User: The target is UPF0223 protein B1NLA3E_05775, from Bacillales.

Target sequence: MEYQYPIEIDWSTNEIVDVIKFFECVEKGYEKGIDREELMKAYRRFKEIVPGKAQEKKICAEFEETSGFSPYLTVKAGKESNGLKIIKMKKR

Starting binder: QSELERIFEEGLRELERAARAGNRRELRRLFRKYKRRLERRGERGDRYARRLARAFERYHELVVERYQ

A model of the two together, with the target as the first chain:
């Protein structure tokens, strides 16, 4: 039915909100597009909450598995964009 | 900062508190209360509220599992 967000129980309430905002940016990227600056700001905050690469990969993979949206590819597109304001992802 | 986020954050705190105390009746009551508040906003077209409701359900599962 609807997919769930990966959440770590030890995060503070503010951290949970900010992680959801990052995944919202990913969702928007696959829908109508997401502002690059907004996406990258949300990602930087997500990395503050989840600084370890292994944990980041685990959480993002869990989200992708249930939603079909890739946080990795979305962030990669944001990093590699050459001045584009909007990141628009395509489903395979 | 938003009213919706404030409702969500308070709900998370209340769930953990009730789960930690072992108060299963209160945990169920709080889950229904806050989930419904978020869902009502989502039914009115607030997509962010629907996202928060999904996250709220997941958090409820985690606190139930942790504090059984």
């Amino acid at each position: 039915m609807e997919y769930q967000y990966p959440i770590e129980i030890d995060w503070s309430t503010n951290e949970i909100v900010d992680v959801i905002k990052f995944f919202e940016c990913v969702e928007k990227g696959y829908e109508k597009g997401i502002d690059r600056e907004e996406l990258m700001k949300a990602y930087r905050r997500f990395k503050e909450i989840v600084p370890g690469k292994a944990q980041e990969k685990k959480i993002c993979a869990e989200f992708e598995e249930t939603s079909g949206f890739s946080p990795y590819l979305t962030v990669k597109a944001g990093k590699e964009s050459n001045g584009l304001k909007i990141i628009k992802m395509k489903k395979r | 900062q938003s009213e919706l986020e404030r409702i969500f954050e308070e709900g998370l705190r209340e769930l953990e508190r009730a789960a930690r105390a072992g108060n299963r009746r209160e945990l169920r009551r709080l889950f229904r209360k806050y989930k419904r508040r978020l869902e009502r906003r989502g039914e009115r077209g607030d997509r962010y509220a629907r996202r928060l409701a999904r996250a709220f359900e997941r958090y409820h599962e985690l606190v139930v599992e942790r504090y059984q």

Expert: The structures and outcomes discussed here all come from a structural model, so they are plausible but unmeasured.

User: The first trial gives the binder glycine in place of Arg51, methionine in place of Leu52, histidine in place of Arg54 and threonine in place of Glu61. Is predicted binding tightened or loosened?

Expert: Loosened, by the look of it. Both arginines, on the binder's third helix, form salt bridges with the target: Arg51 with Glu24 and Glu27, Arg54 with Glu2 and Glu27. Gly51 has no side chain to offer, and His54 keeps only the target's Glu2. Losing positive charge against this acidic patch is the likely cost. The starting design remains the parent sequence, which changes only when a trial improves on it.

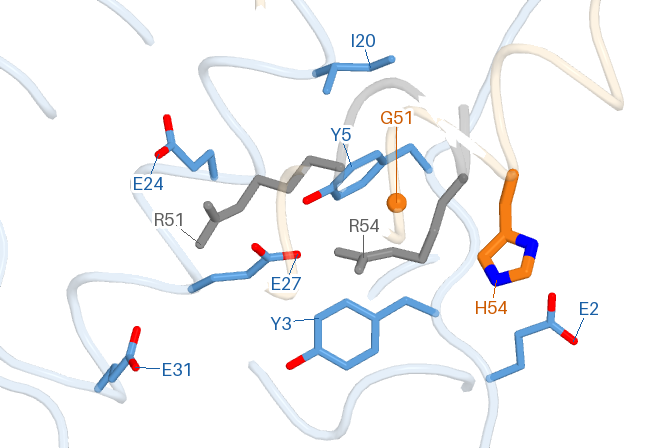
Binder His54 and Gly51 near target Glu2, Glu24 and Glu27, with old side chains gray, new ones orange and target residues blue. Throughout, dashed lines are the polar contacts of just the one model drawn; a bond that most other predictions lack is treated as absent in the text.

User: Are lysine in place of Leu12, arginine in place of Glu39, glutamate in place of Arg40 and lysine in place of Arg47 expected to increase the binder's affinity?

Expert: Yes, an increase is expected, and all four enter the parent sequence. Like leucine, Lys12 on the first helix lies against the target's Ile16, but its amine also hydrogen-bonds to the backbone of the target's Trp11. Binder position 47 loses its salt bridge to the target's Glu31, while 39 and 40 make no lasting contact. No mutation can be credited alone.

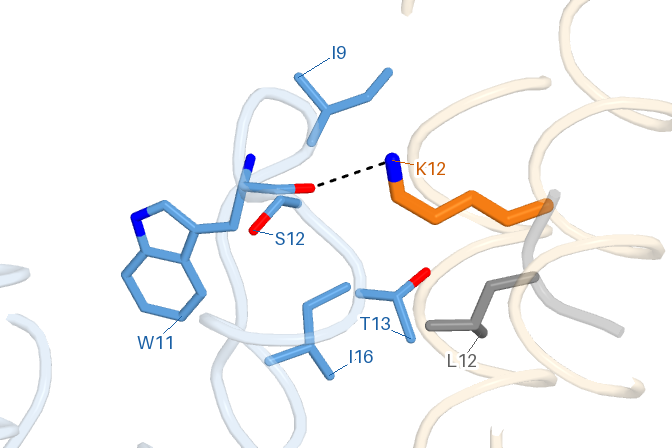
Lysine in place of binder Leu12, beside target Trp11, Thr13 and Ile16.

User: Does giving the binder tyrosine in place of Glu5, arginine in place of Phe8, aspartate in place of Glu9 and phenylalanine in place of Arg66 sacrifice strength?

Expert: Yes, predicted strength falls sharply, and the model cannot place the binder reliably. Arg8 brings charge where phenylalanine met the target's hydrophobic Ile16, and Phe66 cannot replace arginine's salt bridge to the target's Asp10. Either could contribute.

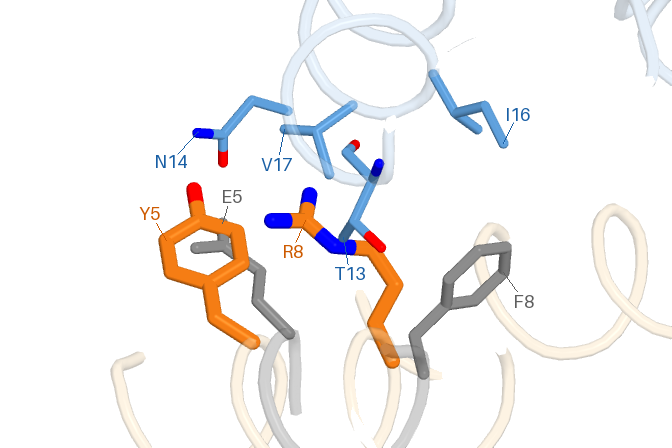
Binder Arg8 and Tyr5 overlaid on the parent's pose, near target Thr13, Ile16 and Val17.

User: With asparagine in place of both Gln1 and Glu9, histidine in place of Arg51 and tyrosine in place of Arg58, does the binder's hold tighten or loosen?

Expert: It loosens greatly in the prediction. His51 hydrogen-bonds to the target's Glu24 but loses arginine's salt bridges and its reach to the target's Tyr5 and Ile20. Tyr58 trades a salt bridge to the target's Glu62 for more packing on the target's N-terminal loop. These losses seem to outweigh Asn9's new hydrogen bond to the target's Thr13.

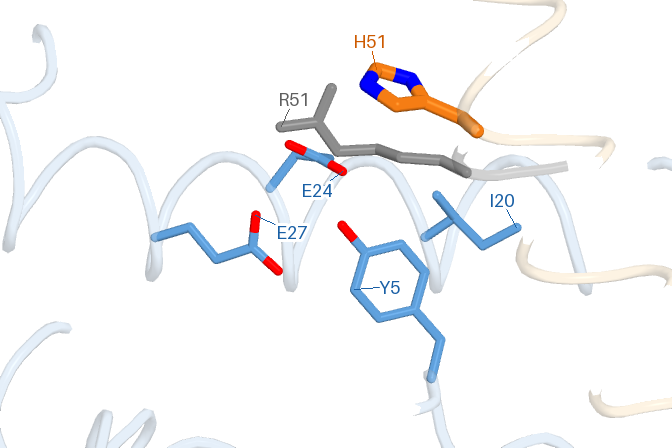
Histidine in place of binder Arg51, with target Tyr5, Ile20, Glu24 and Glu27.

User: Should valine in place of Leu4, leucine in place of Phe8, aspartate in place of Glu9 and glutamine in place of Leu30 raise the binder's affinity?

Expert: Yes, a rise is predicted, and this becomes the parent sequence. The shorter Asp9 adds a hydrogen bond to the target's Thr13, and Leu8 rests on that threonine, whereas phenylalanine met the target's Ile16. Binder positions 4 and 30 lie off the interface. A closer fit around the threonine may help, though Asp9 also appeared in the third trial, so it guarantees nothing.

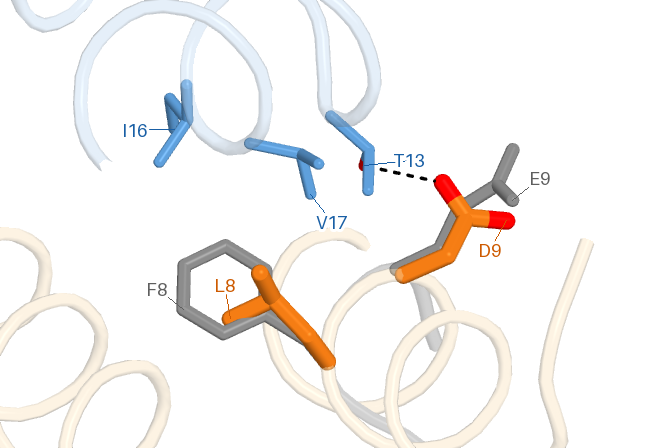
Binder Leu8 and Asp9 beside target Thr13, Ile16 and Val17.

User: Do arginine in place of the binder's Lys12 and leucine in place of its Phe56 sacrifice strength?

Expert: Yes, modelled strength drops. Arg12 hydrogen-bonds to the target's Thr13, leaving lysine's partners there, Trp11 and Ile16. Binder position 56 has no steady target contact, but some third-helix packing disappears, so the smaller leucine might act indirectly.

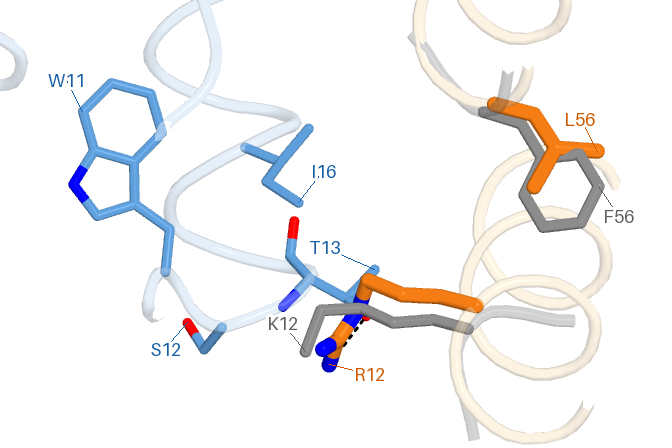
Binder Arg12 and Leu56, shown with target Trp11, Thr13 and Ile16.

User: With phenylalanine in place of the binder's Arg58 and valine in place of its Leu62, is binding tighter or looser?

Expert: Much looser, going by the model. Phe58 spreads along the target's loop from Gln4 to Ile7, where arginine touched only Ile7. But Leu62 spanned the target's Ile7, Glu8 and Ile9, and the shorter valine reaches only Ile9. Binder Arg39 also loses a salt bridge it had formed with the target's Glu2. Extra aromatic contact apparently does not compensate.

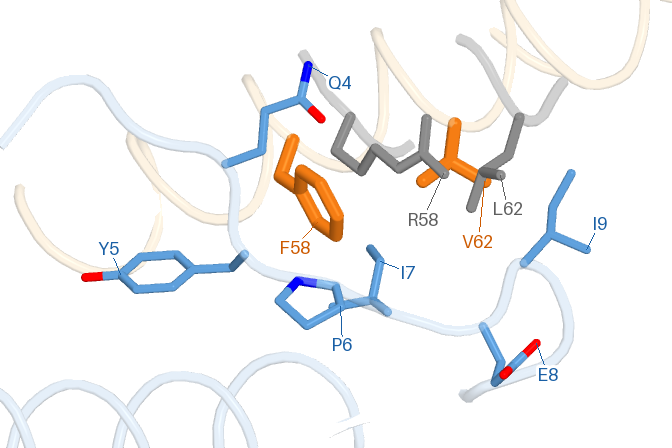
Binder Phe58 and Val62 along the target's loop from Gln4 to Ile9.

User: Is the binder's affinity expected to increase with asparagine in place of Gln1, aspartate in place of Lys12, phenylalanine in place of Arg39 and leucine in place of Arg66?

Expert: No; a large decrease is expected, with no dependable binding arrangement. Aspartate cannot donate lysine's hydrogen bond to the target's Trp11 backbone, and Phe39 cannot form a salt bridge with the target's Glu2. Stripping positive charge probably suits this acidic surface poorly.

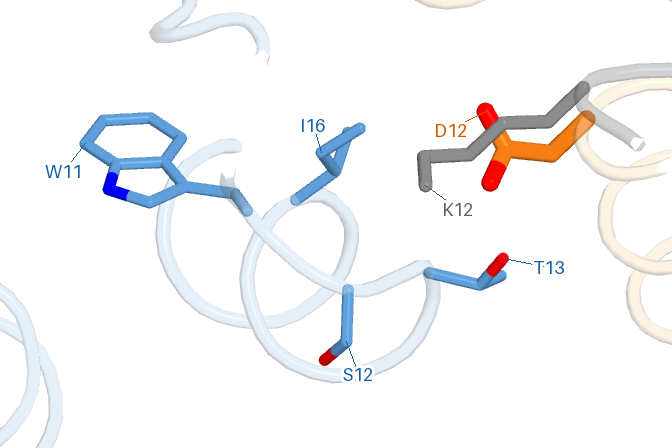
Aspartate in place of binder Lys12, superimposed on the parent's pose near target Trp11 and Ile16.

User: Does the binder give up strength with tyrosine in place of both Lys12 and Leu62, phenylalanine in place of Arg51 and isoleucine in place of Leu52?

Expert: Yes, a great deal in the prediction, and its position becomes uncertain. Phe51 cannot make arginine's salt bridges, and the tyrosines may crowd sites that held slimmer chains. The effect of Ile52, where leucine met the target's Ile20, cannot be separated out.

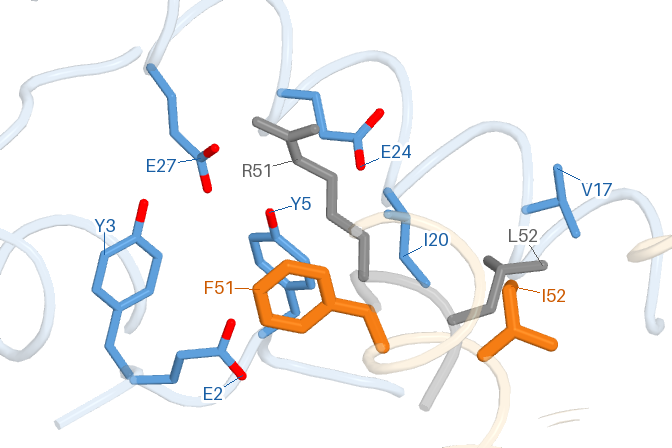
Binder Phe51 and Ile52, with target Tyr5, Ile20, Glu24 and Glu27.

User: With glutamate in place of both Asp9 and Arg51, and lysine in place of both Arg39 and Arg66, is the binder's grip tightened or loosened?

Expert: Loosened, the model suggests. Glu51 puts negative charge beside the target's Glu24 and Glu27, probably causing repulsion, and binder Arg54 loses its bridge to the latter. Glu9 gives up the hydrogen bond to the target's Thr13, and Lys39 does not keep the bridge to the target's Glu2.

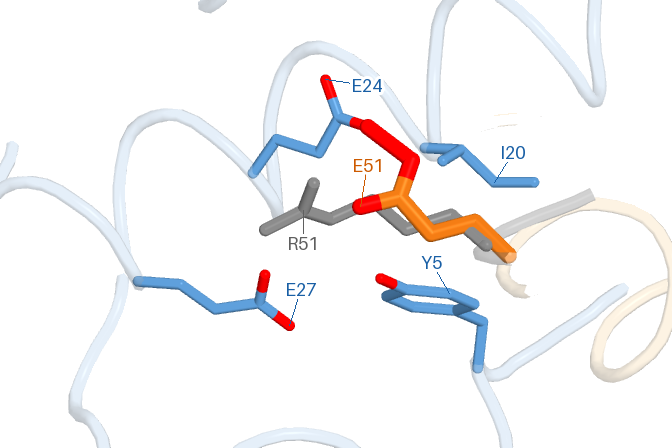
Glutamate in place of binder Arg51, facing target Glu24 and Glu27.

User: Are methionine in place of the binder's Gln1 and glutamine in place of its Tyr48 expected to increase affinity?

Expert: Yes, an increase is expected, and both join the parent sequence. Binder Met1 only grazes the target's Asn14, and Gln48, like tyrosine, only brushes the target's Val17. Binder Leu52 gains packing on that valine, but the contacts do not clearly explain the improvement.

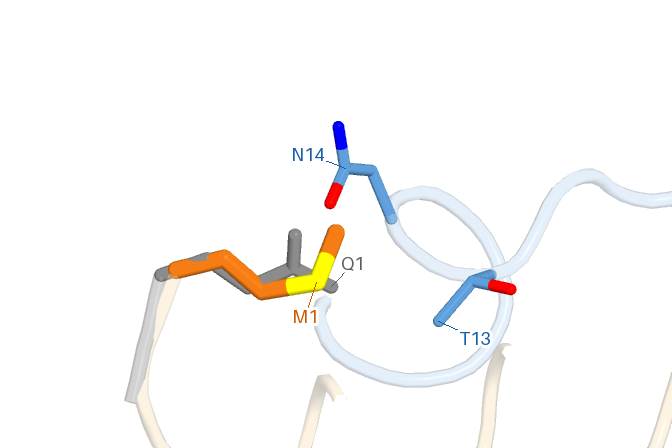
Methionine in place of binder Gln1, near target Thr13 and Asn14.

User: Do lysine in place of the binder's Arg54 and arginine in place of its Tyr59 sacrifice strength?

Expert: Yes, a large loss is predicted. Arg54 hydrogen-bonds to the target's Tyr3 backbone and Tyr5 and pairs with its Glu27. Lysine keeps only packing on that Tyr5, suggesting that arginine's branched tip matters beyond its charge. Arg59 gains a hydrogen bond to the target's Ile9 backbone but loses tyrosine's contact with the target's Ile7.

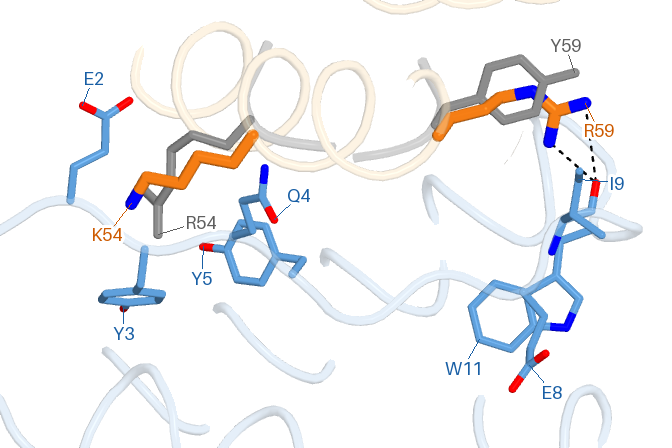
Binder Lys54 and Arg59 beside target Tyr3, Tyr5 and Ile9.

User: With tyrosine in place of both Glu5 and Arg54, threonine in place of Glu57 and glutamine in place of Arg58, does the binder hold more tightly or loosely?

Expert: More loosely, as modelled. Tyr54 hydrogen-bonds to the target's Met1 backbone but loses arginine's polar network, and Gln58 keeps the target's Ile7 while letting go of its Gln4. The binder's new Tyr5 adds a hydrogen bond to the target's Asn14, seemingly too little to compensate.

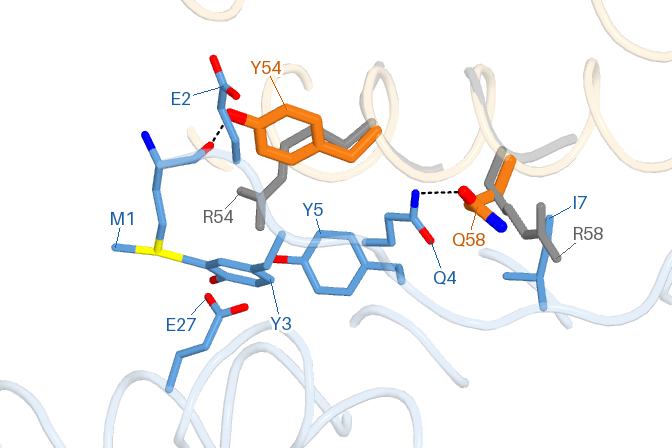
Binder Tyr54 and Gln58, with target Met1, Gln4, Tyr5, Ile7 and Glu27.

User: Should methionine in place of both Lys12 and Leu15, alanine in place of Arg17 and glycine in place of Ala19 increase the binder's affinity?

Expert: No; little change is expected, so the parent sequence stays. Met12 loses the hydrogen bond to the target's Trp11 but still lies against its Thr13 and Ile16. The other mutations are off the interface. That bond therefore looks dispensable, and a long, slim chain may be enough.

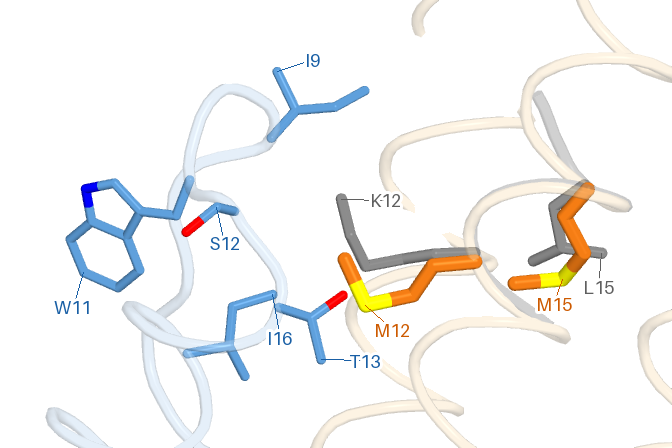
Binder Met12 and Met15, with target Trp11, Thr13 and Ile16.

User: Does the binder sacrifice strength with threonine in place of Met1, tyrosine in place of Asp9, phenylalanine in place of Ala55 and leucine in place of Glu61?

Expert: Yes, heavily, the model predicts, and no trustworthy complex emerges. Little Ala55 sits against the target's Ile20, where a ring may not fit. The mutations also remove Asp9 and Glu61, which hydrogen-bond to the target's Thr13 and Gln4 respectively.

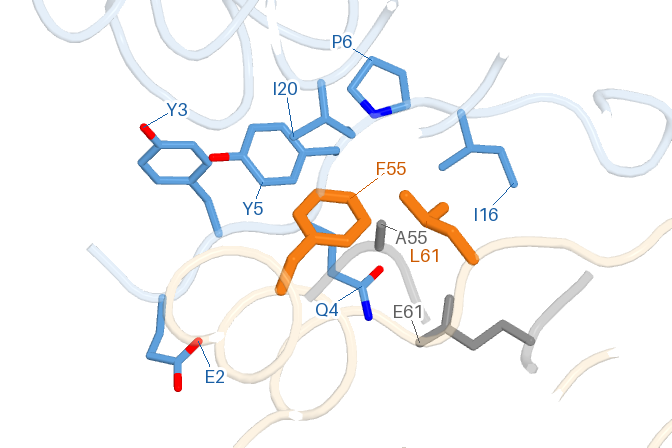
Binder Leu61 and Phe55 overlaid on the parent's pose, near target Gln4 and Ile20.

User: With histidine in place of Asp9, lysine in place of Arg39, asparagine in place of Gln48 and tyrosine in place of Leu62, is the binder's hold tightened or loosened?

Expert: Greatly loosened in the prediction, again without a reliable placement. Tyrosine may be too bulky for leucine's seat on the target's Ile7, Glu8 and Ile9, though disturbing the binder's links to the target's Thr13 and Glu2 could matter too.

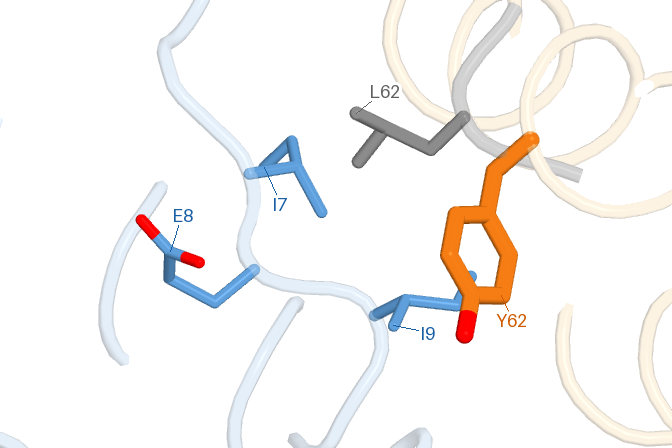
Tyrosine in place of binder Leu62, with target Ile7, Glu8 and Ile9.

User: Are alanine in place of both Glu5 and Val63, tyrosine in place of Arg51 and histidine in place of Arg66 expected to increase the binder's affinity?

Expert: No; a steep decrease is expected. Tyr51 preserves arginine's packing but none of its salt bridges, again pointing to charge. His66 loses the bridge to the target's Asp10, and Ala5 scarcely reaches the target's Val17.

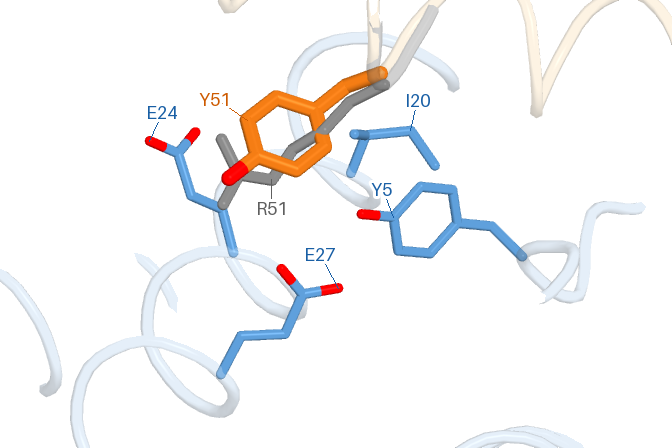
Tyrosine in place of binder Arg51, against target Tyr5, Ile20 and Glu24.

User: Which design is best overall, and what does this target want?

Expert: The parent sequence from the eleventh trial is best, with a confidently modelled interface and far stronger predicted binding than the start.

Final binder: MSEVERILDEGKRELERAARAGNRRELRRQFRKYKRRLRERGERGDKQARRLARAFERYHELVVERYQ

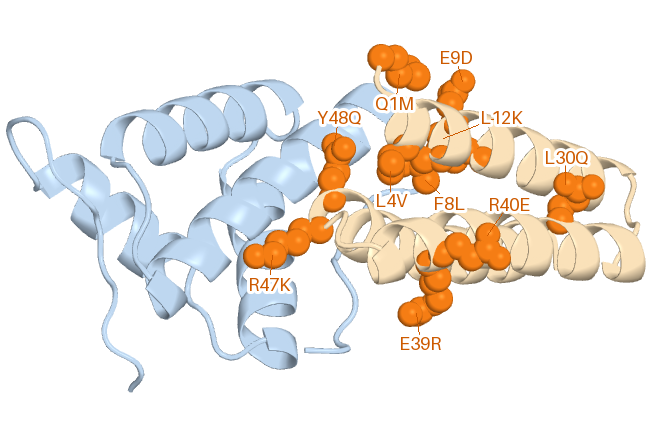
The final complex, with the target pale blue, the binder pale orange and side chains changed from the start as orange spheres.

Although mutations always came in groups, the predictions consistently favor arginine at binder positions 51 and 54, where it combines salt bridges to the target's Glu24 and Glu27 with hydrogen bonds around its Tyr5. They also favor keeping binder Arg58, Tyr59, Leu62 and Arg66 along the target's loop from Gln4 to Asp10, Arg39 by its Glu2, and Leu52 and a small Ala55 against its Ile20.

On the binder's first helix, they favor Leu8 and Asp9 at the target's Thr13, and a slim lysine or methionine at 12 against the target's Ile16. They argue against neutral or acidic replacements for the salt-bridging arginines, against assuming lysine can stand in for them, and against aromatic rings at binder positions 55, 58 and 62.